# A nanobody against a DUF1934 domain-containing protein

A surface that mixes exposed tyrosines and leucines with amides and acids poses a double problem: a partner must cover its nonpolar parts without stranding polar groups that lose their water. The strands and loops of this site, on a DUF1934 domain-containing protein from Ligilactobacillus faecis, presented such a mixture. All structures and binding verdicts here came from computation, not experiment.

Target sequence: MVVKAQEVTITLKTIQTQANDVEEYDLETKGELFQKGETLYLRYEEELEGQTVKTTFKIKDEQLLLTRRERALSSSLDLRPGQLTTTRYQTQYGALYLEVNCLKYTFKRVDEKTGQLKATYELSNGQEILGKYKLRLQFKA

Starting nanobody: DVQLQESGGGLVQAGGSLRLSCAASGSISNLLIVGWWRQAPGKEREFVARITVNGDIALADSVKGRFTISIDSAENTLALQMNRLKPEDTAVYYCFAFKWKIYWGQGTQVTVSS

In silico complex, binder last:
């Protein structure tokens, strides 16, 4: 069965807070939206540190999986509200294993081609919190 | 942005020791990977050692058994203890840090005379 992809505009804002430091990452780009069963997929490319990174959001009602890939970098962020998960970041400087504490995740879909998700999570090395993140993503055709 | 400043370089005779330090503008415990690279005249920058936020350490084969990398949390510094130095270790040594992008220090010269 052929899965039909829909082009959408993606707006992403991520706010990182660490102690008194606040950093913001903003992106507006074109991407692909498609659905397989109960899972909604959103894929796009972004430029990070001069490299093109392929990003995939696997979107469910109570779980968000964020995967980023390029030649030397891969990561998978598994956000499940109220649950502690582990993410693995493979970089050219070494592999990192971080714990993810998803504090909040909501997904609202306006129609087949328009939606918004929000997530709040913390990353830690198992002993110290390395940062707190607020992520907001909107897509629309 | 993370700012890094190396110190402790200098001239030493072969077989001697040096300790390099790297101070960071923010807390080192919040960086994901910290370490050292070096560049000899006319050569490309090469990996020396790094430690991850998980405490995992890697050293280049050419320095294993001779160099030790460590973090002093109280001093907020990254250190490289270099023992049994050889003329081949002569290079500018750069502190580096990774926190979603790479940051470099200005470098410190290490010269090992025979």
């Amino acid at each position: 069965m052929v899965v039909k992809a829909q082009e959408v505009t993606i707006t992403l804002k991520t706010i990182q807070t660490q102690a008194n430091d606040v950093e913001e990452y903003d992106l507006e780009t074109k991407g692909e939206l498609f659905q397989k069963g109960e899972t909604l997929y959103l894929r796009y490319e972004e430029e990070l540190e001069g490299q093109t990174v392929k990003t995939t959001f696997k979107i469910k009602d109570e779980q968000l999986l964020l995967t980023r890939r390029e030649r030397a970098l891969s990561s998978s962020l598994d956000l499940r509200p109220g649950q502690l998960t582990t993410t693995r970041y493979q970089t050219q400087y070494g592999a990192l294993y971080l714990e993810v504490n998803c504090l909040k995740y909501t997904f609202k879909r306006v129609d087949e081609k328009t939606g918004q998700l929000k997530a709040t999570y913390e990353l830690s090395n198992g002993q110290e919190i390395l940062g707190k993140y607020k992520l907001r993503l909107q897509f629309k055709a | 942005d993370v700012q890094l400043q190396e110190s402790g370089g200098g001239l030493v005779q072969a077989g001697g020791s040096l300790r390099l330090s790297c101070a960071a503008s923010g807390s080192i415990s919040n960086l994901l990977i910290v370490g050292w690279w070096r560049q000899a005249p006319g050569k490309e920058r090469e990996f020396v050692a790094r430690i991850t936020v998980n405490g995992d350490i890697a050293l280049a084969d050419s320095v294993k058994g001779r160099f030790t990398i460590s973090i002093d949390s109280a001093e907020n510094t990254l250190a490289l203890q270099m023992n049994r130095l050889k003329p081949e270790d002569t290079a500018v040594y750069y502190c580096f840090a990774f926190k979603w992008k790479i940051y470099w220090g200005q470098g410190t010269q290490v010269t090992v005379s025979s």

Residues are numbered sequentially along each chain, not by an antibody scheme. Every substitution was made in the nanobody, in its framework or its binding loops (CDR1 to CDR3). Each design was built from and compared with the incumbent, the best design up to that point.

Design 1. Combining p.Asn30Ser in CDR1 with p.Val53Ile in CDR2 gave a much poorer predicted binder. Asn30 had rested against target Gln18, while Val53 had touched target Leu130 and Asn125, hydrogen-bonding to the latter through its backbone. The variant could not be placed reliably, so neither the shortening nor the enlargement could be singled out.

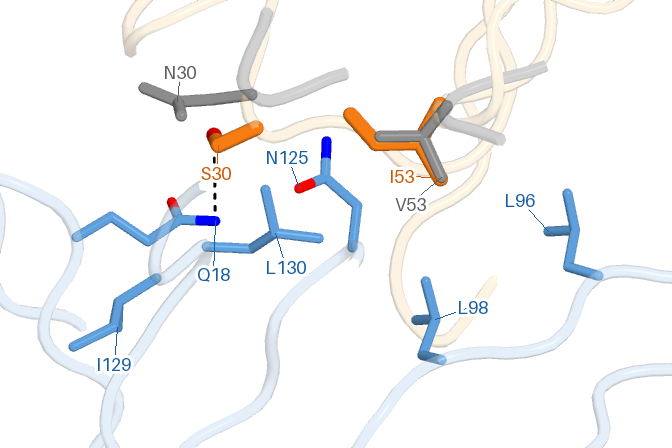
Substitutions p.Asn30Ser and p.Val53Ile near target Gln18, Asn125 and Leu130, with old side chains gray, new ones orange and target residues blue. Throughout, dashed lines are the polar contacts of just the one model drawn; some don't hold up in repeat predictions, and the text doesn't count them.

Design 2. The CDR3 pair p.Lys101Arg and p.Ile102Met came out far behind in the prediction. Lys101 had lain against target Glu49, and Ile102 against target Tyr93. Although the substitutions preserved positive charge and nonpolar character respectively, no dependable binding arrangement emerged.

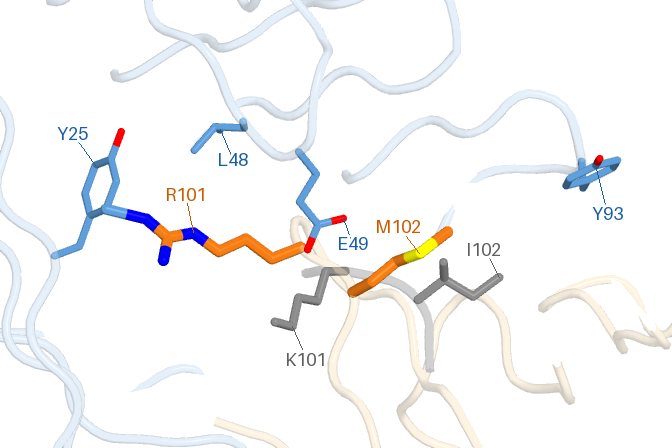
Substitutions p.Lys101Arg and p.Ile102Met with target Glu49 and Tyr93.

Design 3. With p.Leu32Ile in CDR1 and p.Asn54His in CDR2, the predicted loss was large. Leu32 had met target Leu96, and Asn54 had lain along target Tyr97, hydrogen-bonded to its backbone. Earlier branching or a ring in place of an amide might have spoiled the fit, but the modelled complex was too uncertain to tell.

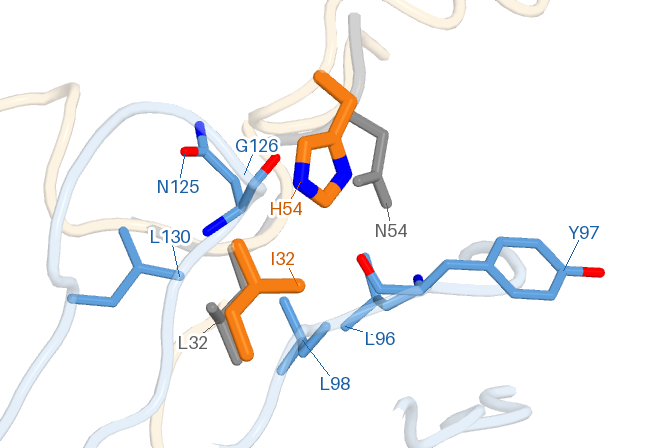
Substitutions p.Leu32Ile and p.Asn54His, laid onto the earlier pose, with target Leu96 and Tyr97.

Design 4. Pairing p.Asn30Ser with p.Lys99Arg in CDR3 produced a poorer predicted binder. Both original residues had engaged target Gln18, Asn30 by close contact and Lys99 by a hydrogen bond. Serine and arginine can also form hydrogen bonds, but without a trustworthy pose their partners remained unknown.

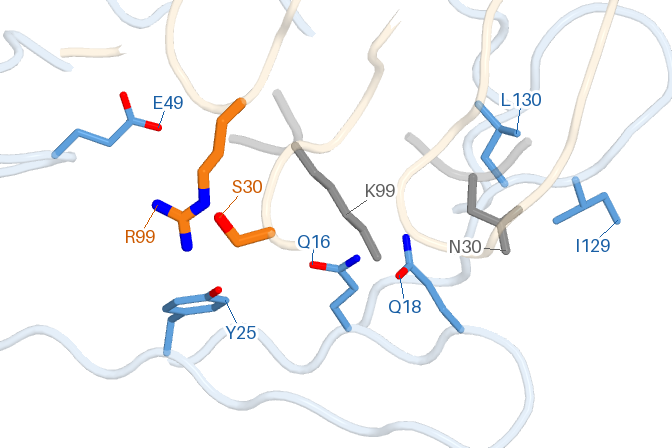
Substitutions p.Asn30Ser and p.Lys99Arg with target Gln16 and Gln18.

Design 5. The design carrying p.Ile33Phe in CDR1 and p.Phe96Ile in CDR3 came out behind in the prediction. Both positions had bordered target Tyr93, with Ile33 also reaching target Gly94 and Leu96. The exchange conserved overall composition yet left the placement unresolved, suggesting that the location of the bulk mattered.

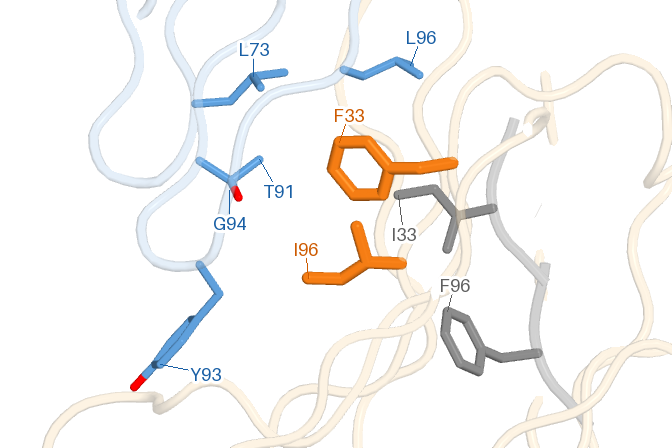
Substitutions p.Ile33Phe and p.Phe96Ile with target Tyr93, Gly94 and Leu96.

Design 6. Two CDR1 substitutions, p.Asn30Ser and p.Ile33Met, brought a large predicted loss, leaving the starting nanobody as incumbent. No convincing complex showed whether serine still reached target Gln18, or whether flexible methionine could replace branched isoleucine beside target Tyr93. Ser30 had now appeared repeatedly in losing designs, though never alone.

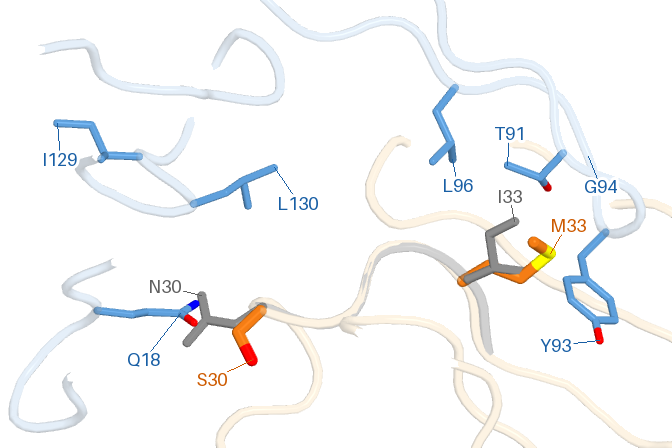
Substitutions p.Asn30Ser and p.Ile33Met, laid onto the earlier pose, with target Gln18, Tyr93 and Leu96.

Design 7. Together, p.Thr52Asn in CDR2 and p.Ile102Asp in CDR3 made a better predicted binder, which became the incumbent. Asn52 touched target Leu96 as threonine had. Asp102 kept isoleucine's contact with target Tyr93 and added a hydrogen bond to it, while nanobody Ile33 lost touch with target Gly94. A carboxylate is a good acceptor for a tyrosine hydroxyl, a plausible source of the gain, although Asn52 may have contributed.

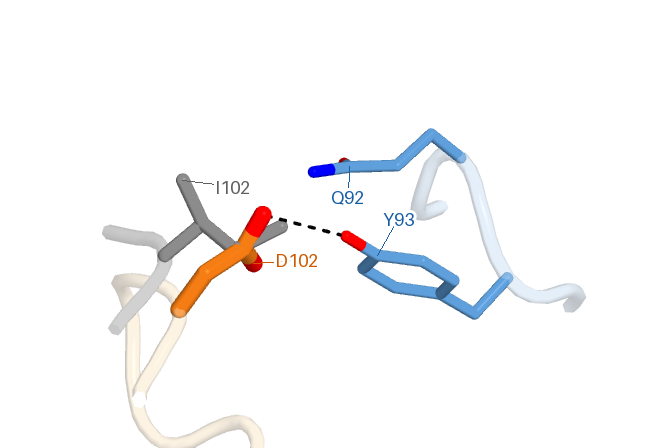
Substitution p.Ile102Asp with target Gln92 and Tyr93.

Design 8. On its own, p.Asp102Met in CDR3 caused a large predicted loss. Methionine could not reproduce the carboxylate's hydrogen bond to target Tyr93, and the nanobody no longer settled in a credible position. Since nonpolar isoleucine had supported a defined complex earlier, methionine's length or flexibility may also have counted against it.

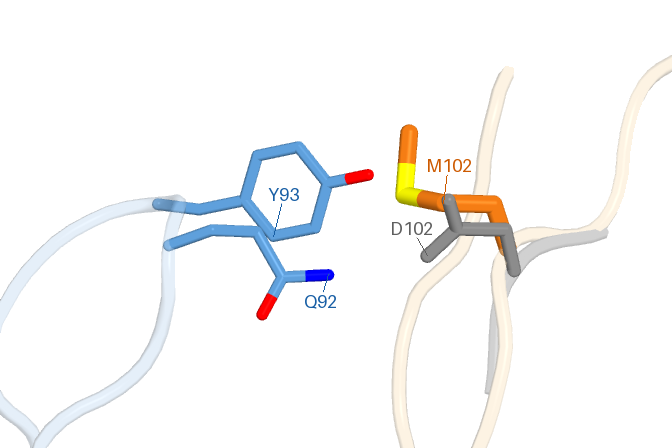
Substitution p.Asp102Met, laid onto the earlier pose, with target Gln92 and Tyr93.

Design 9. The CDR3 substitution p.Trp100Gln left the prediction essentially level and was not retained. Tryptophan had leaned on target Tyr89, whereas glutamine only grazed target Leu73. Nanobody Leu32 picked up contact with that tyrosine, perhaps compensating for the missing ring.

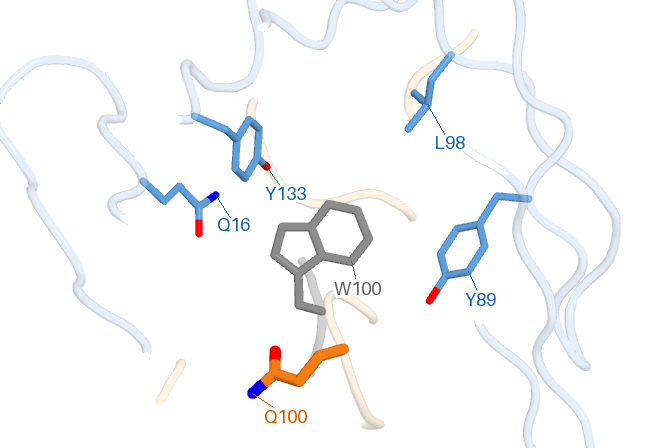
Substitution p.Trp100Gln with target Tyr89, Leu98 and Tyr133.

Design 10. A predicted loss followed p.Arg50Val in CDR2 with p.Phe96Trp in CDR3. Both original side chains had flanked target Tyr93, and Arg50 had hydrogen-bonded to its backbone. The nanobody adopted a different pose, with Val50 against target Leu96 and Trp96 against target Leu73. Removing the donor, enlarging the ring, or both may have dislodged it from the tyrosine.

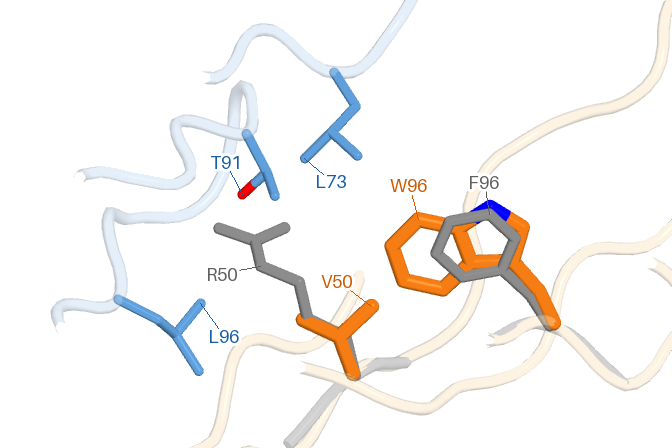
Substitutions p.Arg50Val and p.Phe96Trp, with the old nanobody laid onto the new pose, near target Leu73, Thr91 and Leu96.

Design 11. Introduced alone in CDR2, p.Asn54Phe came out far behind in the prediction. Phenylalanine was bulkier than asparagine and had no side-chain group to hydrogen-bond with the backbone of target Tyr97. The resulting pose was unreliable, consistent with a need for a small polar residue at this strand.

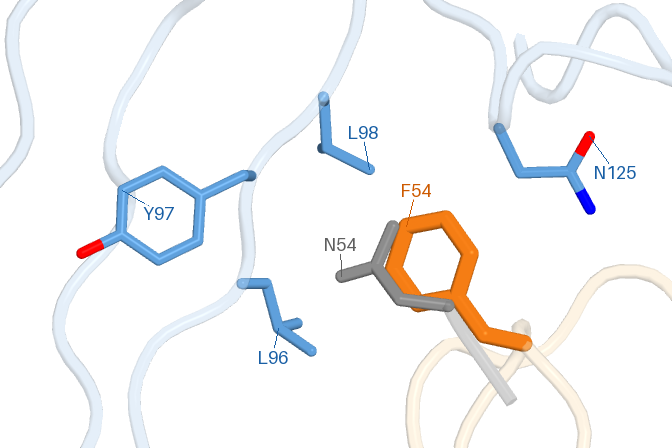
Substitution p.Asn54Phe with target Leu96, Tyr97 and Asn125.

Design 12. Joining p.Ile33Tyr in CDR1 to p.Asn54Asp in CDR2 yielded a much poorer predicted binder. A large ring replaced the isoleucine against target Tyr93 and Leu96, and a charge replaced the amide beside target Tyr97. Crowding or the cost of desolvating that charge were possible causes, but no well-defined complex distinguished them.

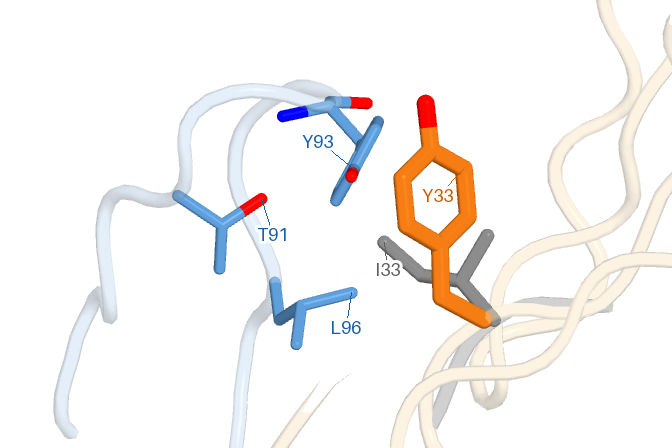
Substitution p.Ile33Tyr, laid onto the earlier pose, with target Thr91, Tyr93 and Leu96.

Design 13. The CDR2 combination of p.Arg50Tyr and p.Asn54Phe registered a large predicted loss. It replaced the side chains that had bonded to the backbone at target Tyr93 and Tyr97, and its placement was uncertain. Because Phe54 alone had done comparable damage, little could be inferred about Tyr50.

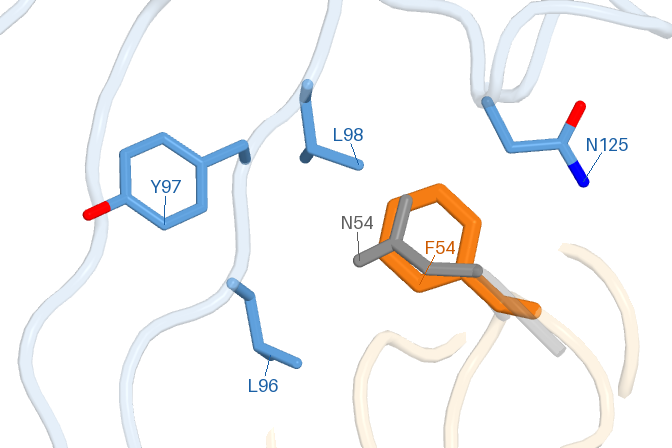
Substitution p.Asn54Phe with target Leu96, Tyr97 and Leu98.

Design 14. With p.Phe98Tyr and p.Lys99Asn in CDR3, the nanobody came out ahead in the prediction and became the incumbent. Tyr98 preserved the ring's contacts with target Thr91 and Tyr93, and also touched and hydrogen-bonded to target Tyr89. Asn99, shorter and neutral, maintained the hydrogen bond to target Gln18. Elsewhere, nanobody Asn52 gained a bond to the backbone of target Ala95, while nanobody Ser29 lost one to target Glu128. The credit belonged to the pair.

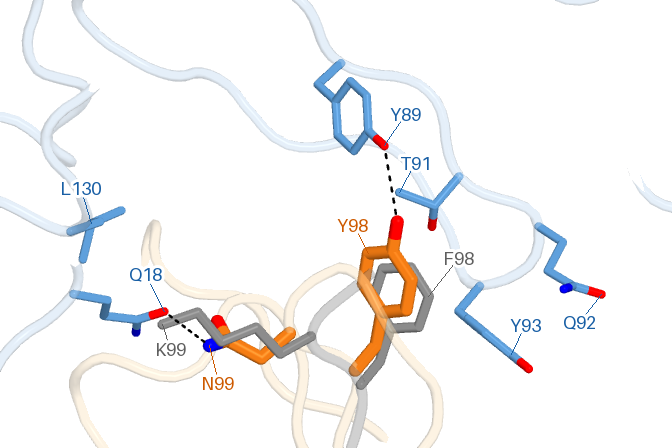
Substitutions p.Phe98Tyr and p.Lys99Asn with target Gln18, Tyr89, Thr91 and Tyr93.

Design 15. By itself, p.Asn54Asp in CDR2 gave a poorer predicted binder. Aspartate still hydrogen-bonded to the backbone of target Tyr97 but lost the close packing against that residue, and nanobody Tyr98 lost its bond to target Tyr89. Size and hydrogen bonding alone thus seemed insufficient at position 54, where a neutral amide probably cost less to desolvate.

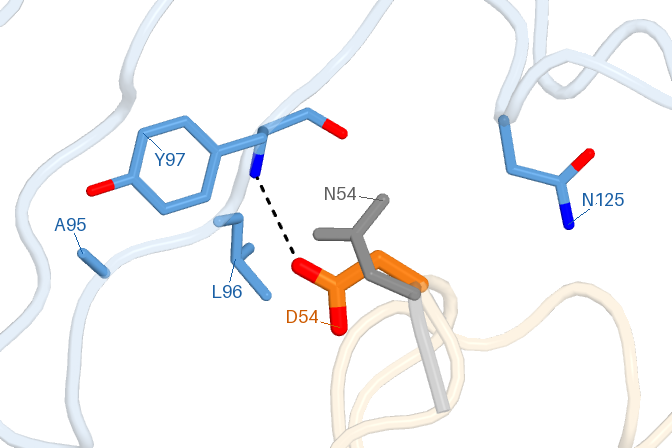
Substitution p.Asn54Asp with target Ala95, Leu96 and Tyr97.

Design 16. The CDR3 substitutions p.Tyr98Phe and p.Asn99Arg came out behind in the prediction. Phe98 retained the ring contacts but could not hydrogen-bond to target Tyr89, and nanobody Asn52 lost its bond to the backbone of target Ala95. Arg99 bonded to and lay against target Gln18 and formed a salt bridge with target Glu23. Nanobody Lys101 also paired with target Glu49, and nanobody Asn30 touched target Gln18. Exposed salt bridges often yield little in competition with water, and these additions apparently did not offset the losses.

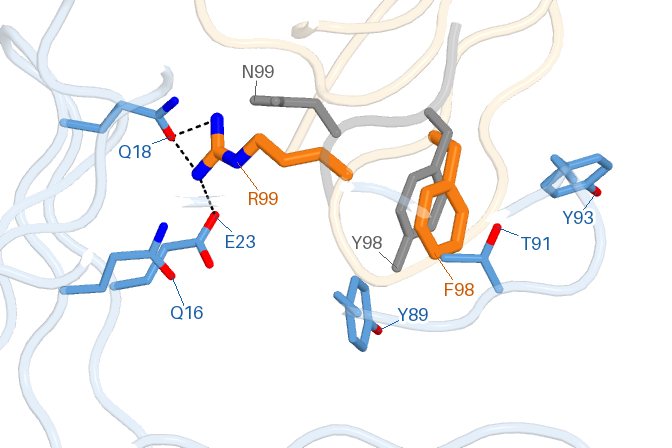
Substitutions p.Tyr98Phe and p.Asn99Arg with target Gln18, Glu23 and Tyr89.

Design 17. The single CDR1 substitution p.Leu32Phe delivered a predicted gain and was carried forward. Leucine had reached only target Leu96, whereas phenylalanine extended to target Leu98 and Leu130 as well, probably covering this nonpolar patch more completely. Nanobody Asn30 gained contact and a backbone hydrogen bond with target Gln18, and nanobody Trp100 bonded to target Tyr133. The bond from nanobody Tyr98 to target Tyr89 disappeared, so it was evidently dispensable.

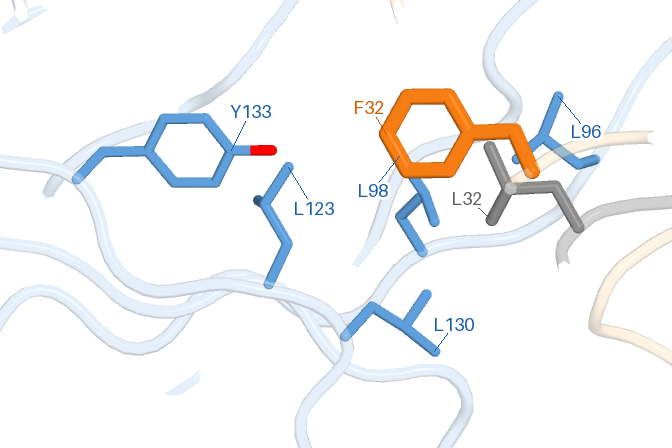
Substitution p.Leu32Phe with target Leu96, Leu98 and Leu130.

Design 18. Combining p.Tyr98Phe and p.Asn99Thr in CDR3 resulted in a poorer predicted binder. Phe98 added target Tyr89 to the ring's contacts with target Thr91 and Tyr93. Thr99 hydrogen-bonded to target Gln18, which Asn99 had only brushed in the incumbent. Nanobody Asp1 and Tyr103 gained bonds to target Asp21 and Glu23 respectively, while nanobody Asn30 lost its packing against target Gln18. These mostly favorable-looking changes did not explain the result.

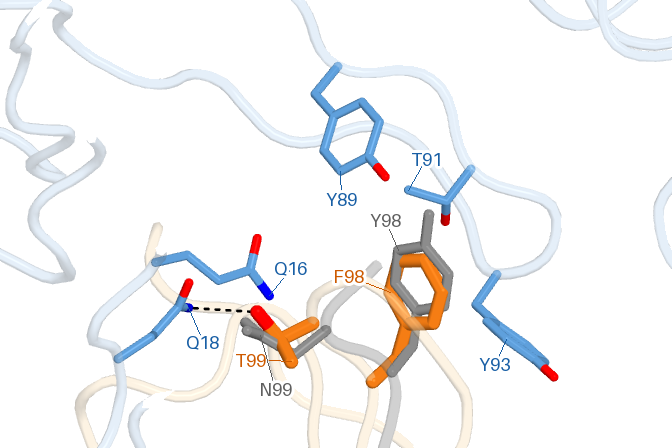
Substitutions p.Tyr98Phe and p.Asn99Thr with target Gln18, Tyr89 and Tyr93.

Design 17 was the best overall, a much better predicted binder than the start, with a confidently modelled interface. It carried p.Leu32Phe, p.Thr52Asn, p.Phe98Tyr, p.Lys99Asn and p.Ile102Asp.

Final nanobody: DVQLQESGGGLVQAGGSLRLSCAASGSISNLFIVGWWRQAPGKEREFVARINVNGDIALADSVKGRFTISIDSAENTLALQMNRLKPEDTAVYYCFAYNWKDYWGQGTQVTVSS

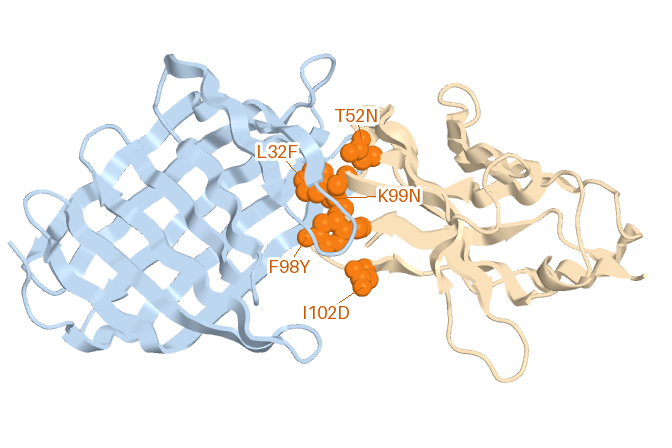
The final complex, with the target pale blue, the nanobody pale orange and side chains that differ from the start as orange spheres.

The predictions favored a binder that enclosed target Tyr93. Nanobody Ile33, framework Trp37, Phe96 and Tyr98 supplied nonpolar walls, Arg50 bonded to the tyrosine's backbone, and Asp102 provided a short acceptor, despite lying near the like charge of target Glu49. They also favored an aromatic ring at nanobody position 32, covering target Leu96, Leu98 and Leu130.

Along the target strand, the preference was for small neutral amides, with nanobody Asn52 and Asn54 bonding to the backbone at target Ala95 and Tyr97. Nanobody Val53 and Asn30 added backbone bonds to target Asn125 and Gln18. Tyr98 and Asn99 were favored as a pair, while Trp100 had proved replaceable by glutamine in an earlier incumbent.

The clearest things to avoid, by these predictions, were phenylalanine or aspartate at nanobody position 54 and methionine at 102. Serine at 30, larger residues at 33 and replacements for Arg50 or Phe96 were also suspect, though tested only in combination. Added salt bridges gave no assurance of a predicted gain, and the best design kept the enclosure of target Tyr93 intact while covering the neighboring leucines.